The target is a TlpA family protein disulfide reductase.

Target sequence: MLHNLKARYWPFFAIAMLLALPAACNGETAQDFEVELFDGGRFSLSEQYTDNVVVVNFWYPSCPPCREEMPEFQRAWEELEEEPVRFLGLFVPRGFDTENTAREFVAELGLTFDFGTDHREAIATAYGIEFYPTTWFIDRGGKVAATFVSAMDAQRITEIVQGLQ

Starting nanobody, numbered sequentially along the chain: QLQLVESGGGLVQPGGSLRLSCEASGFISDTNVMGWYRQAPGKQRELVAFILEDGLANYADSVKGRFTISRDNAKNTVYLQMNSLRPEDTAIYYCAALDFTGFSEEMYWGKGTPVTVSS

Backbone model:
């Protein structure tokens, strides 16, 4: 039986992540993936970072800091949406949540960037996501420029994206 | 250890009503989600409804308009008012809680309370 649990408790690593510092896995090429968007389109990470900075946010609706940060992501998106940047809210089915509850949450908050589902947590697992929310900033060319664990505000998101332009 | 104790299940005729309760005892943080799953014989456990600590509720499509979830945070208790019951609502109903403590989240389950809706 193969366990994808190379996560021997990294309490030290997890504690560092709660400081929201960009310390983990920066500089590597992001592992590629494709997802179907809530609006029916297709999102291919490698196709998008060819021309855009890509911001990937791993979340689920019942996660309290995930709920707290989504208005901040929307504010950042509204400021940046005319620039070569793409935001992807990648819903990870956890706890009580399903794609239906995620779609209802997105609609209720009026969120207007792209959303898709990480079926069976496959992408979160490949990315080593242990805490929610987690945000990855991917530059043009696919390099992981920053990762953040915990809620972010719009100013921080905007500064990071603009620094990568 | 957090323990979830359900009550209120039983036998009811179609069109009738039941009110389920679930009390969390032991340590639970102020930040938690509580809800209900159900499992009919030979079927997979399915979500019924859940409610966030601030009262925001979500429902499965099959129960919208018939079931109402509510909670009393002072008692760490969640309720499921089930109206207009149908034979297909027959199942064991499980209380569940997702507790957010420190840097982790943990899902807890009750032992279940049976509900039978007989035609």
């Amino acid at each position: 039986m193969l366990h994808n649990l190379k996560a021997r408790y990294w309490p030290f690593f997890a504690i560092a992540m709660l400081l929201a510092l960009p310390a983990a896995c920066n500089g590597e090429t992001a592992q590629d993936f494709e997802v179907e968007l809530f609006d029916g389109g297709r999102f291919s990470l490698s196709e998008q970072y060819t021309d855009n900075v890509v911001v990937v946010n791993f979340w689920y609706p019942s996660c309290p800091p995930c709920r707290e940060e989504m208005p901040e992501f929307q504010r950042a998106w509204e400021e940046l949406e005319e620039e070569p940047v793409r935001f992807l809210g990648l819903f990870v089915p956890r706890g009580f949540d399903t794609e239906n509850t995620a779609r209802e949450f997105v609609a209720e908050l009026g969120l207007t960037f792209d959303f898709g589902t990480d079926h069976r947590e496959a992408i979160a697992t490949a990315y080593g996501i242990e805490f929610y929310p987690t945000t990855w900033f991917i530059d043009r060319g696919g390099k992981v420029a920053a990762t953040f664990v915990s809620a972010m505000d719009a100013q921080r998101i905007t500064e990071i994206v603009q620094g990568l332009q | 250890q957090l323990q979830l104790v359900e009550s209120g299940g039983g036998l009811v005729q179609p069109g009738g009503s039941l009110r389920l309760s679930c009390e969390a005892s032991g340590f639970i943080s102020d930040t938690n989600v509580m809800g209900w799953y159900r499992q009919a014989p030979g079927k997979q456990r399915e979500l019924v409804a859940f409610i966030l600590e601030d009262g925001l509720a979500n429902y499965a499509d099959s129960v919208k308009g018939r079931f109402t979830i509510s909670r009393d945070n002072a008692k760490n208790t969640v309720y499921l008012q089930m109206n207009s019951l149908r034979p297909e609502d027959t199942a064991i109903y499980y209380c569940a809680a997702l507790d957010f403590t420190g840097f982790s989240e943990e899902m807890y389950w009750g032992k279940g309370t049976p509900v039978t809706v007989s035609s």

Every structure and binding outcome here is a computer prediction, not a measurement.

## Positions 31 and 35

What happens when the binder's CDR1 takes two aromatic substitutions, Thr31Phe and Gly35Phe? Predicted binding is greatly reduced, and the starting design remains the parent. Thr31 rests against target Pro64 and Gly35 grazes target Phe96, but the mutant cannot be placed reliably. One or both rings probably crowd the interface.

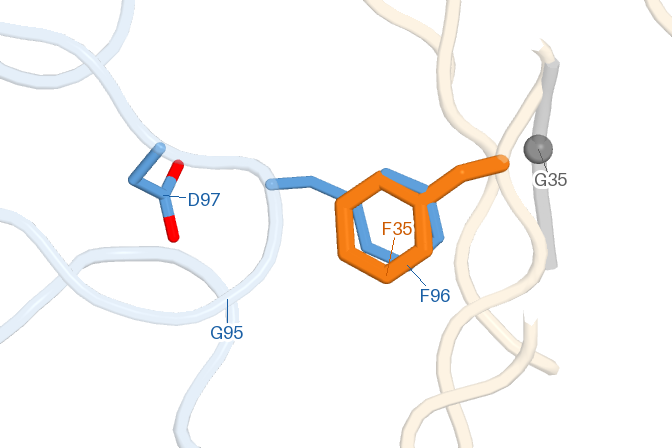
Gly35Phe, overlaid on the parent's pose near target Gly95, Phe96 and Asp97, with the old side chain gray, the new one orange and target residues blue. In every panel, a dashed line is a polar contact in that particular model; the discussion ignores those that don't recur across predictions.

## Positions 28, 100 and 103

How do Ile28Thr, Phe100Tyr and Phe103Gly fare together? They are predicted to be very harmful and are dropped. In the parent, Phe100 lies against target Tyr60, Cys63 and Pro64, Phe103 brushes target Phe131, and Ile28 has no lasting contact. The mutant has no dependable pose to show which change matters.

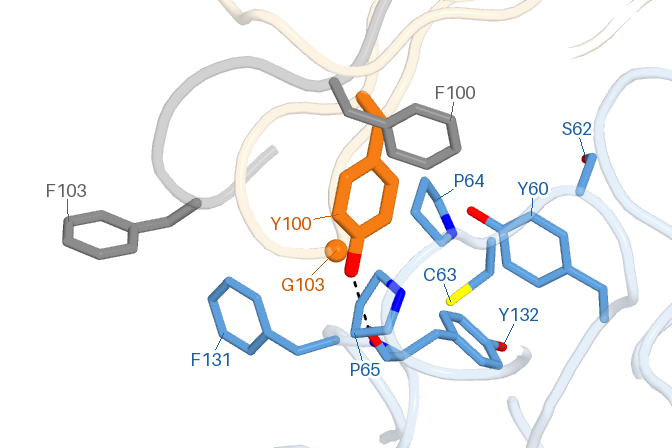
Phe100Tyr and Phe103Gly near target Tyr60, Cys63, Pro64 and Phe131.

## Positions 52, 56 and 103

What if Phe103Gly instead accompanies Leu52Phe and Leu56Phe in CDR2? Predicted affinity is much higher, and this mutant becomes the parent. Leu52 reached only target Arg67, whereas Phe52 also covers Ser62 and Pro64. Position 56, previously without a steady partner, now meets Arg67 too, while Gly103 still only skims target Phe131. Binder Val33 and Phe50 gain contact with target Ser62, and Val33 with Pro64.

Flat aromatic faces suit proline rings and arginine's planar tip, so the new phenylalanines plausibly explain the gain, though no substitution is tested alone.

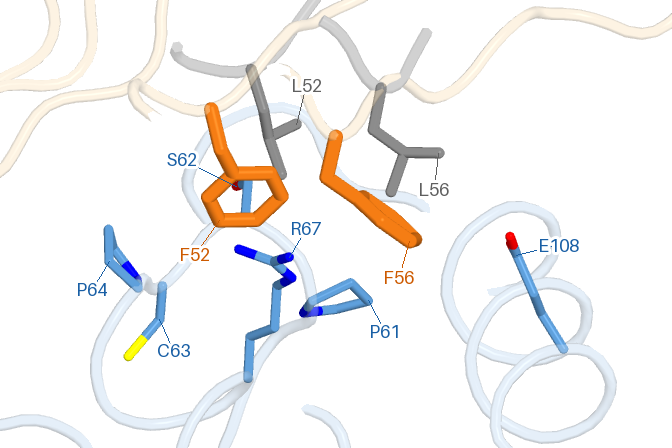
Leu52Phe and Leu56Phe beside target Ser62, Pro64 and Arg67.

## Positions 31 and 105

What do Thr31Met and Glu105Lys do? They are expected to reduce affinity sharply, so the parent stays. Thr31 touches target Pro64 and Glu105 forms a salt bridge with target Arg94, but the mutant finds no convincing placement. Lysine would likely repel that arginine, and methionine's bulk may also contribute.

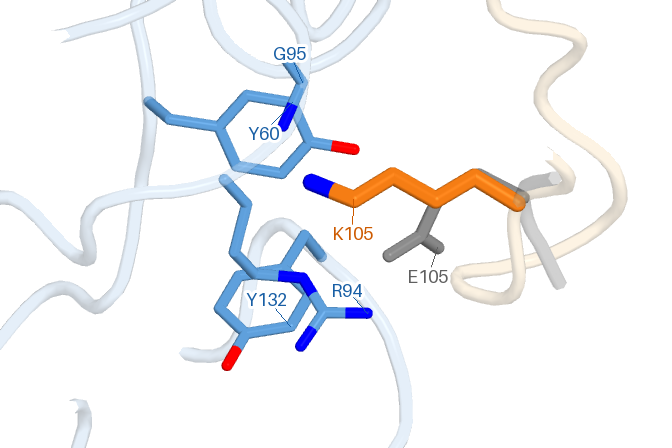
Glu105Lys, overlaid on the parent's pose near target Tyr60 and Arg94.

## Positions 54 and 105

How does the binder respond to Asp54Glu and Glu105Asp, which change length but keep charge? The pair is predicted to impair binding severely and is discarded. Both salt bridges survive, from position 54 to target Arg67 and from 105 to target Arg94. Asp105 adds a hydrogen bond to target Tyr60, and neighboring residues gain contacts with target Arg67, Phe131 and Tyr132.

However, binder Val33 and Phe52 lose target Pro64, and binder Phe50 loses target Ser62. That packing may be worth more than everything gained.

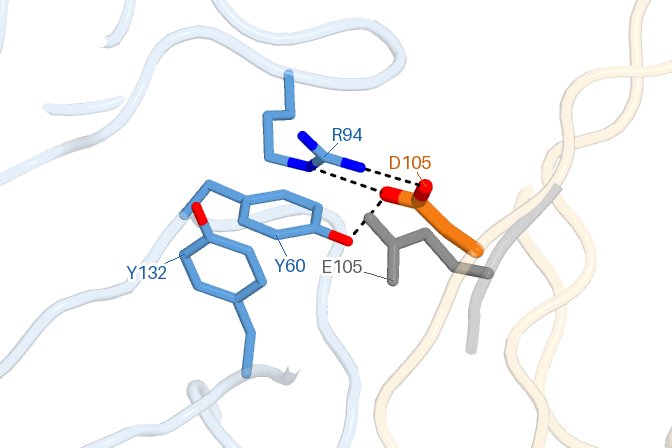
Glu105Asp with target Tyr60, Arg94 and Tyr132.

## Tyrosine at 52

What difference does the single hydroxyl of Phe52Tyr make? Predicted affinity is far lower, and Phe52 stays. Its ring sits against target Ser62, Pro64 and Arg67, while the mutant has no reliable pose. In this parent, the site may lack room or a partner for the hydroxyl.

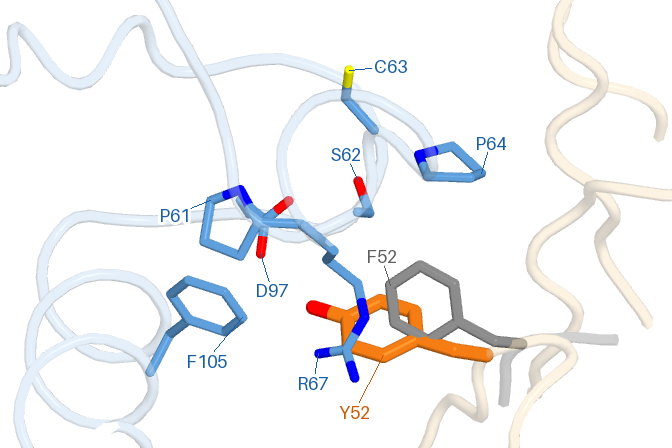
Phe52Tyr among target Pro61, Ser62, Pro64 and Arg67.

## Glutamate at 52

And what of Phe52Glu, which puts an acid there? It too is predicted to be very harmful and is set aside. Glutamate could in principle pair with target Arg67, yet no trustworthy complex emerges. Charge apparently cannot replace a ring that also covers target Ser62 and Pro64.

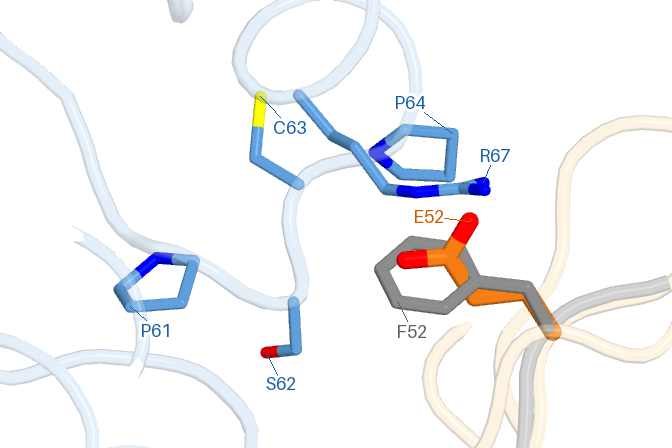
Phe52Glu, overlaid on the parent's pose near target Ser62, Pro64 and Arg67.

## Positions 58 and 104

What follows from Asn58Leu and Ser104Arg? Predicted binding is improved, making this the new parent. Asn58 only grazed target Thr101 and Glu104, whereas Leu58 settles against Glu104 and Phe105 on that helix. Arg104 turns serine's glancing contact with target Phe131 into proper packing. Both new side chains offer more surface to an aromatic ring, which may be why the pair helps.

Elsewhere, binder Phe50, Phe56 and Asp61 gain contacts with target Asp97, Phe105 and Asn100, respectively, while binder Val33 leaves target Pro64.

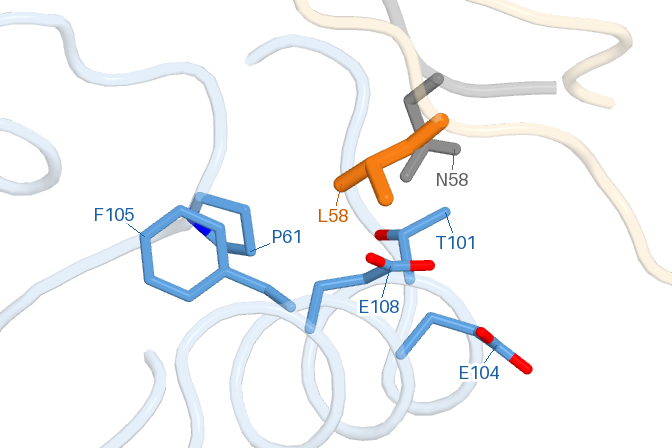
Asn58Leu beside target Thr101, Glu104 and Phe105.

## Tyrosine at 100, aspartate at 105

How do Phe100Tyr and Glu105Asp behave as a pair? Predicted binding is essentially unchanged, and the parent is kept. Tyr100 retains target Cys63 and Pro64, adding Pro65 and a hydrogen bond to the Tyr132 backbone. Asp105 holds target Tyr60 and Arg94 just as glutamate does. Preserving a ring and an acid seems sufficient here, and the extra contacts bring no evident net benefit.

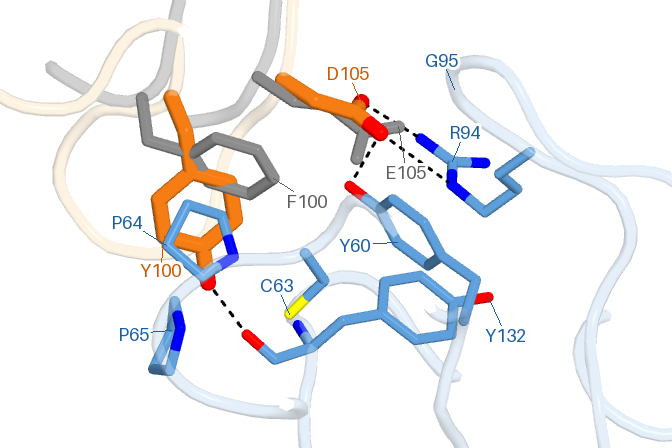
Phe100Tyr and Glu105Asp near target Tyr60, Pro64, Arg94 and Tyr132, with the parent overlaid on the mutant's pose.

## Serine at 100

What does Phe100Ser do on its own? It is predicted to impair binding and is not kept. Where phenylalanine pressed against target Cys63 and Pro64, serine scarcely reaches Tyr60 and Pro64. Binder Thr31 and Val33 also lose target Pro64 and Ser62, respectively, suggesting that the ring helps seat CDR1.

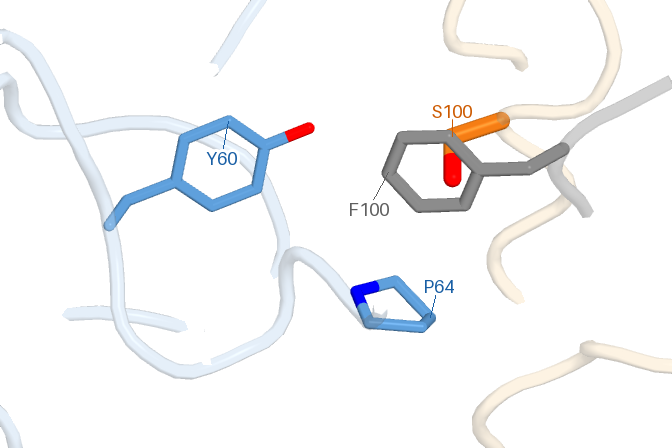
Phe100Ser near target Tyr60 and Pro64, with the parent overlaid on the mutant's pose.

## Tryptophans at 100 and 105

What about the large rings of Phe100Trp and Glu105Trp? Predicted affinity is lower, so the parent stands. Trp100 gives up target Cys63 and Pro64 without finding a steady replacement. Trp105 lies against target Pro64 and Pro65, forfeiting glutamate's bonds to Tyr60 and Arg94. The new packing apparently fails to repay those losses.

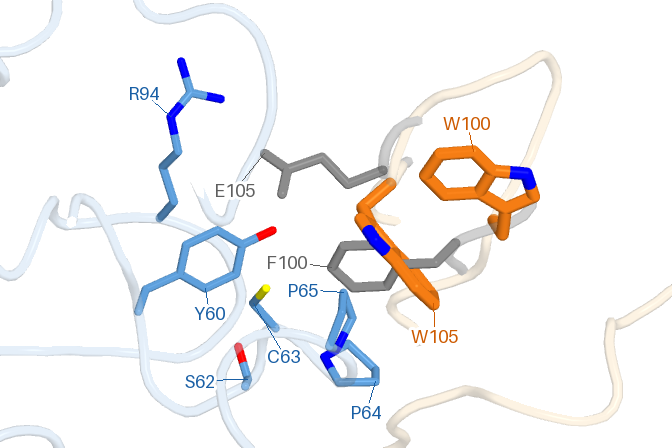
Phe100Trp and Glu105Trp with target Tyr60, Pro64, Pro65 and Arg94.

## Positions 50 and 58

Where do Phe50Ser and Leu58Val lead? Predicted binding is greatly reduced, and neither is retained. Phe50 spanned target Ser62, Phe96, Asp97 and Thr101, but serine keeps only Phe96. Val58 loses leucine's hold on target Glu104 and Phe105, and binder Phe56 leaves target Phe105 and Leu109. Despite some new contacts elsewhere, the smaller side chains seem to release the target helix.

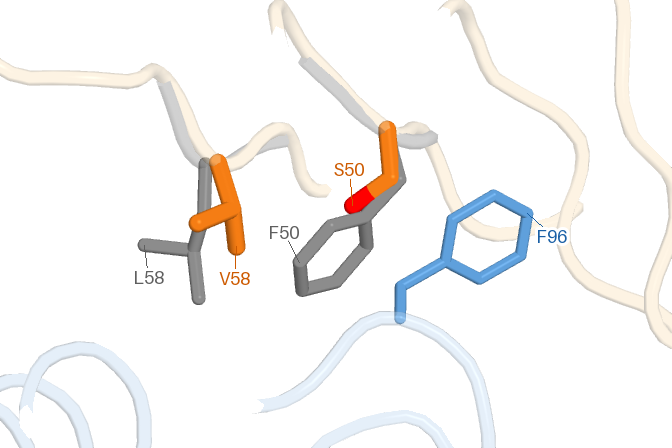
Phe50Ser and Leu58Val with target Phe96, the parent overlaid on the mutant's pose.

## Positions 35 and 100

What if Gly35Asn joins Phe100Ser? The combination is expected to reduce affinity greatly and is dropped. Gly35 lay just within reach of target Phe96, and Phe100 covered target Cys63 and Pro64, but now no pose is credible. Phe100Ser alone was less damaging, so asparagine probably adds harm by crowding Phe96.

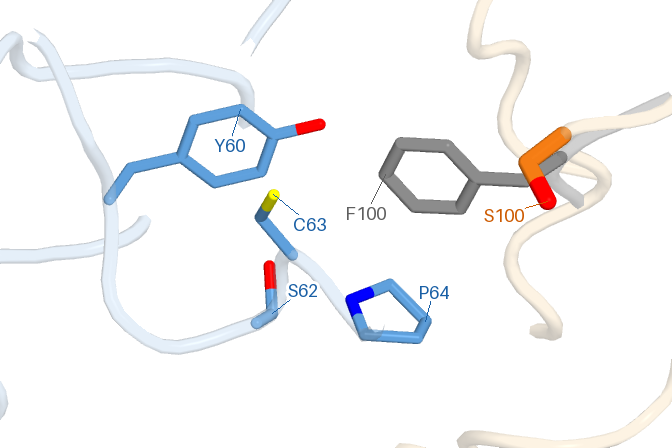
Phe100Ser near target Tyr60, Ser62, Cys63 and Pro64.

## Positions 31, 52 and 98

What is the effect of Thr31Gln, Phe52Tyr and Leu98Tyr? Together they are predicted to be harmful, and the parent remains. Gln31 loosens threonine's contact with target Pro64. Tyr52 keeps target Arg67 but trades Ser62 and Pro64 for a hydrogen bond to the Pro61 backbone. Tyr98 keeps target Gly95 and Phe96, loses Ser62, and both touches and hydrogen-bonds to Tyr60. Again, new polar bonds may be poor compensation for packing around target Ser62 and Pro64.

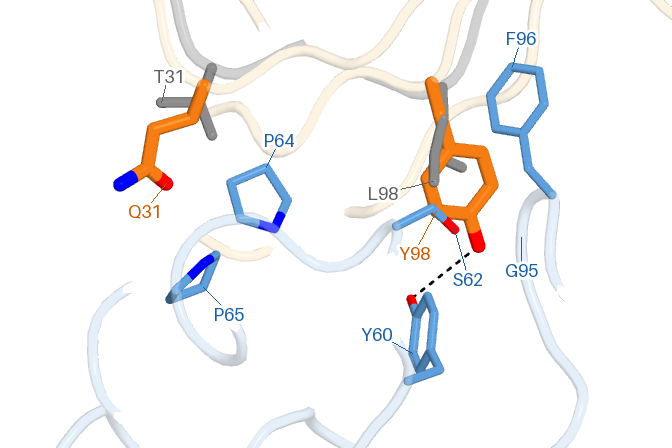
Leu98Tyr and Thr31Gln with target Tyr60, Pro64, Gly95 and Phe96.

## Threonine at 28

What does Ile28Thr do by itself? It is expected to enhance affinity and is carried forward. Neither side chain touches the target steadily, so the contacts do not explain the gain.

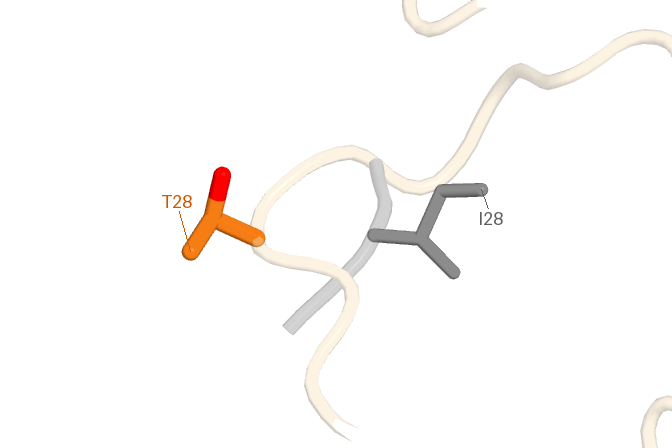
Ile28Thr, with no target residue close enough to draw.

## What the predictions favor

The best design carries Ile28Thr, Leu52Phe, Leu56Phe, Asn58Leu, Phe103Gly and Ser104Arg, and its predicted binding is far better than that of the starting nanobody.

Final sequence: QLQLVESGGGLVQPGGSLRLSCEASGFTSDTNVMGWYRQAPGKQRELVAFIFEDGFALYADSVKGRFTISRDNAKNTVYLQMNSLRPEDTAIYYCAALDFTGGREEMYWGKGTPVTVSS

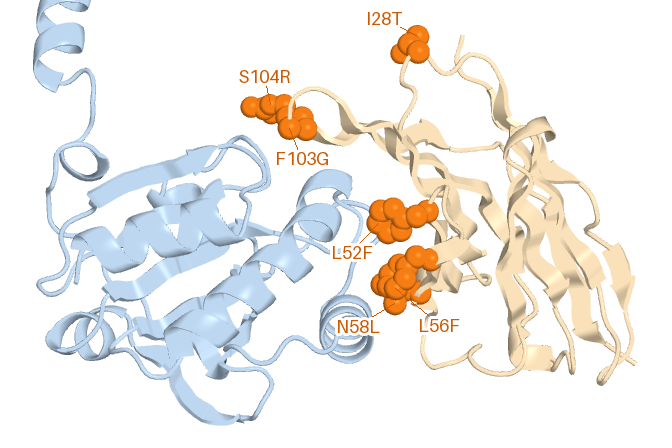
The final complex, with the target pale blue, the binder pale orange and side chains that differ from the start as orange spheres.

The predictions favor a hydrophobic cradle for target Phe96, built from binder Val33, Tyr37, Leu47, Phe50, Ala96, Leu98 and Met107, with glycine left at 35. Around target Pro64, they favor Thr31, Phe52 and a phenylalanine or possibly tyrosine at binder position 100. Large nonpolar side chains at 50, 56 and 58 cover the target helix from Thr101 to Leu109.

Complementary charges complete the modelled interface: binder Asp54, Lys64, Arg104 and Glu105 pair with target Arg67, Glu104, Glu130 and Arg94, respectively. Binder Gly103 forms a backbone hydrogen bond with target Tyr132, and threonine is preferred to isoleucine at 28.

The predictions argue against tyrosine or glutamate at binder position 52 and serine at 100. Combined substitutions also caution against enlarging 31 or 35, shrinking 50 and 58, or removing the acid at 105. Above all, they favor keeping the packing on target Ser62 and Pro64 over exchanging it for extra hydrogen bonds.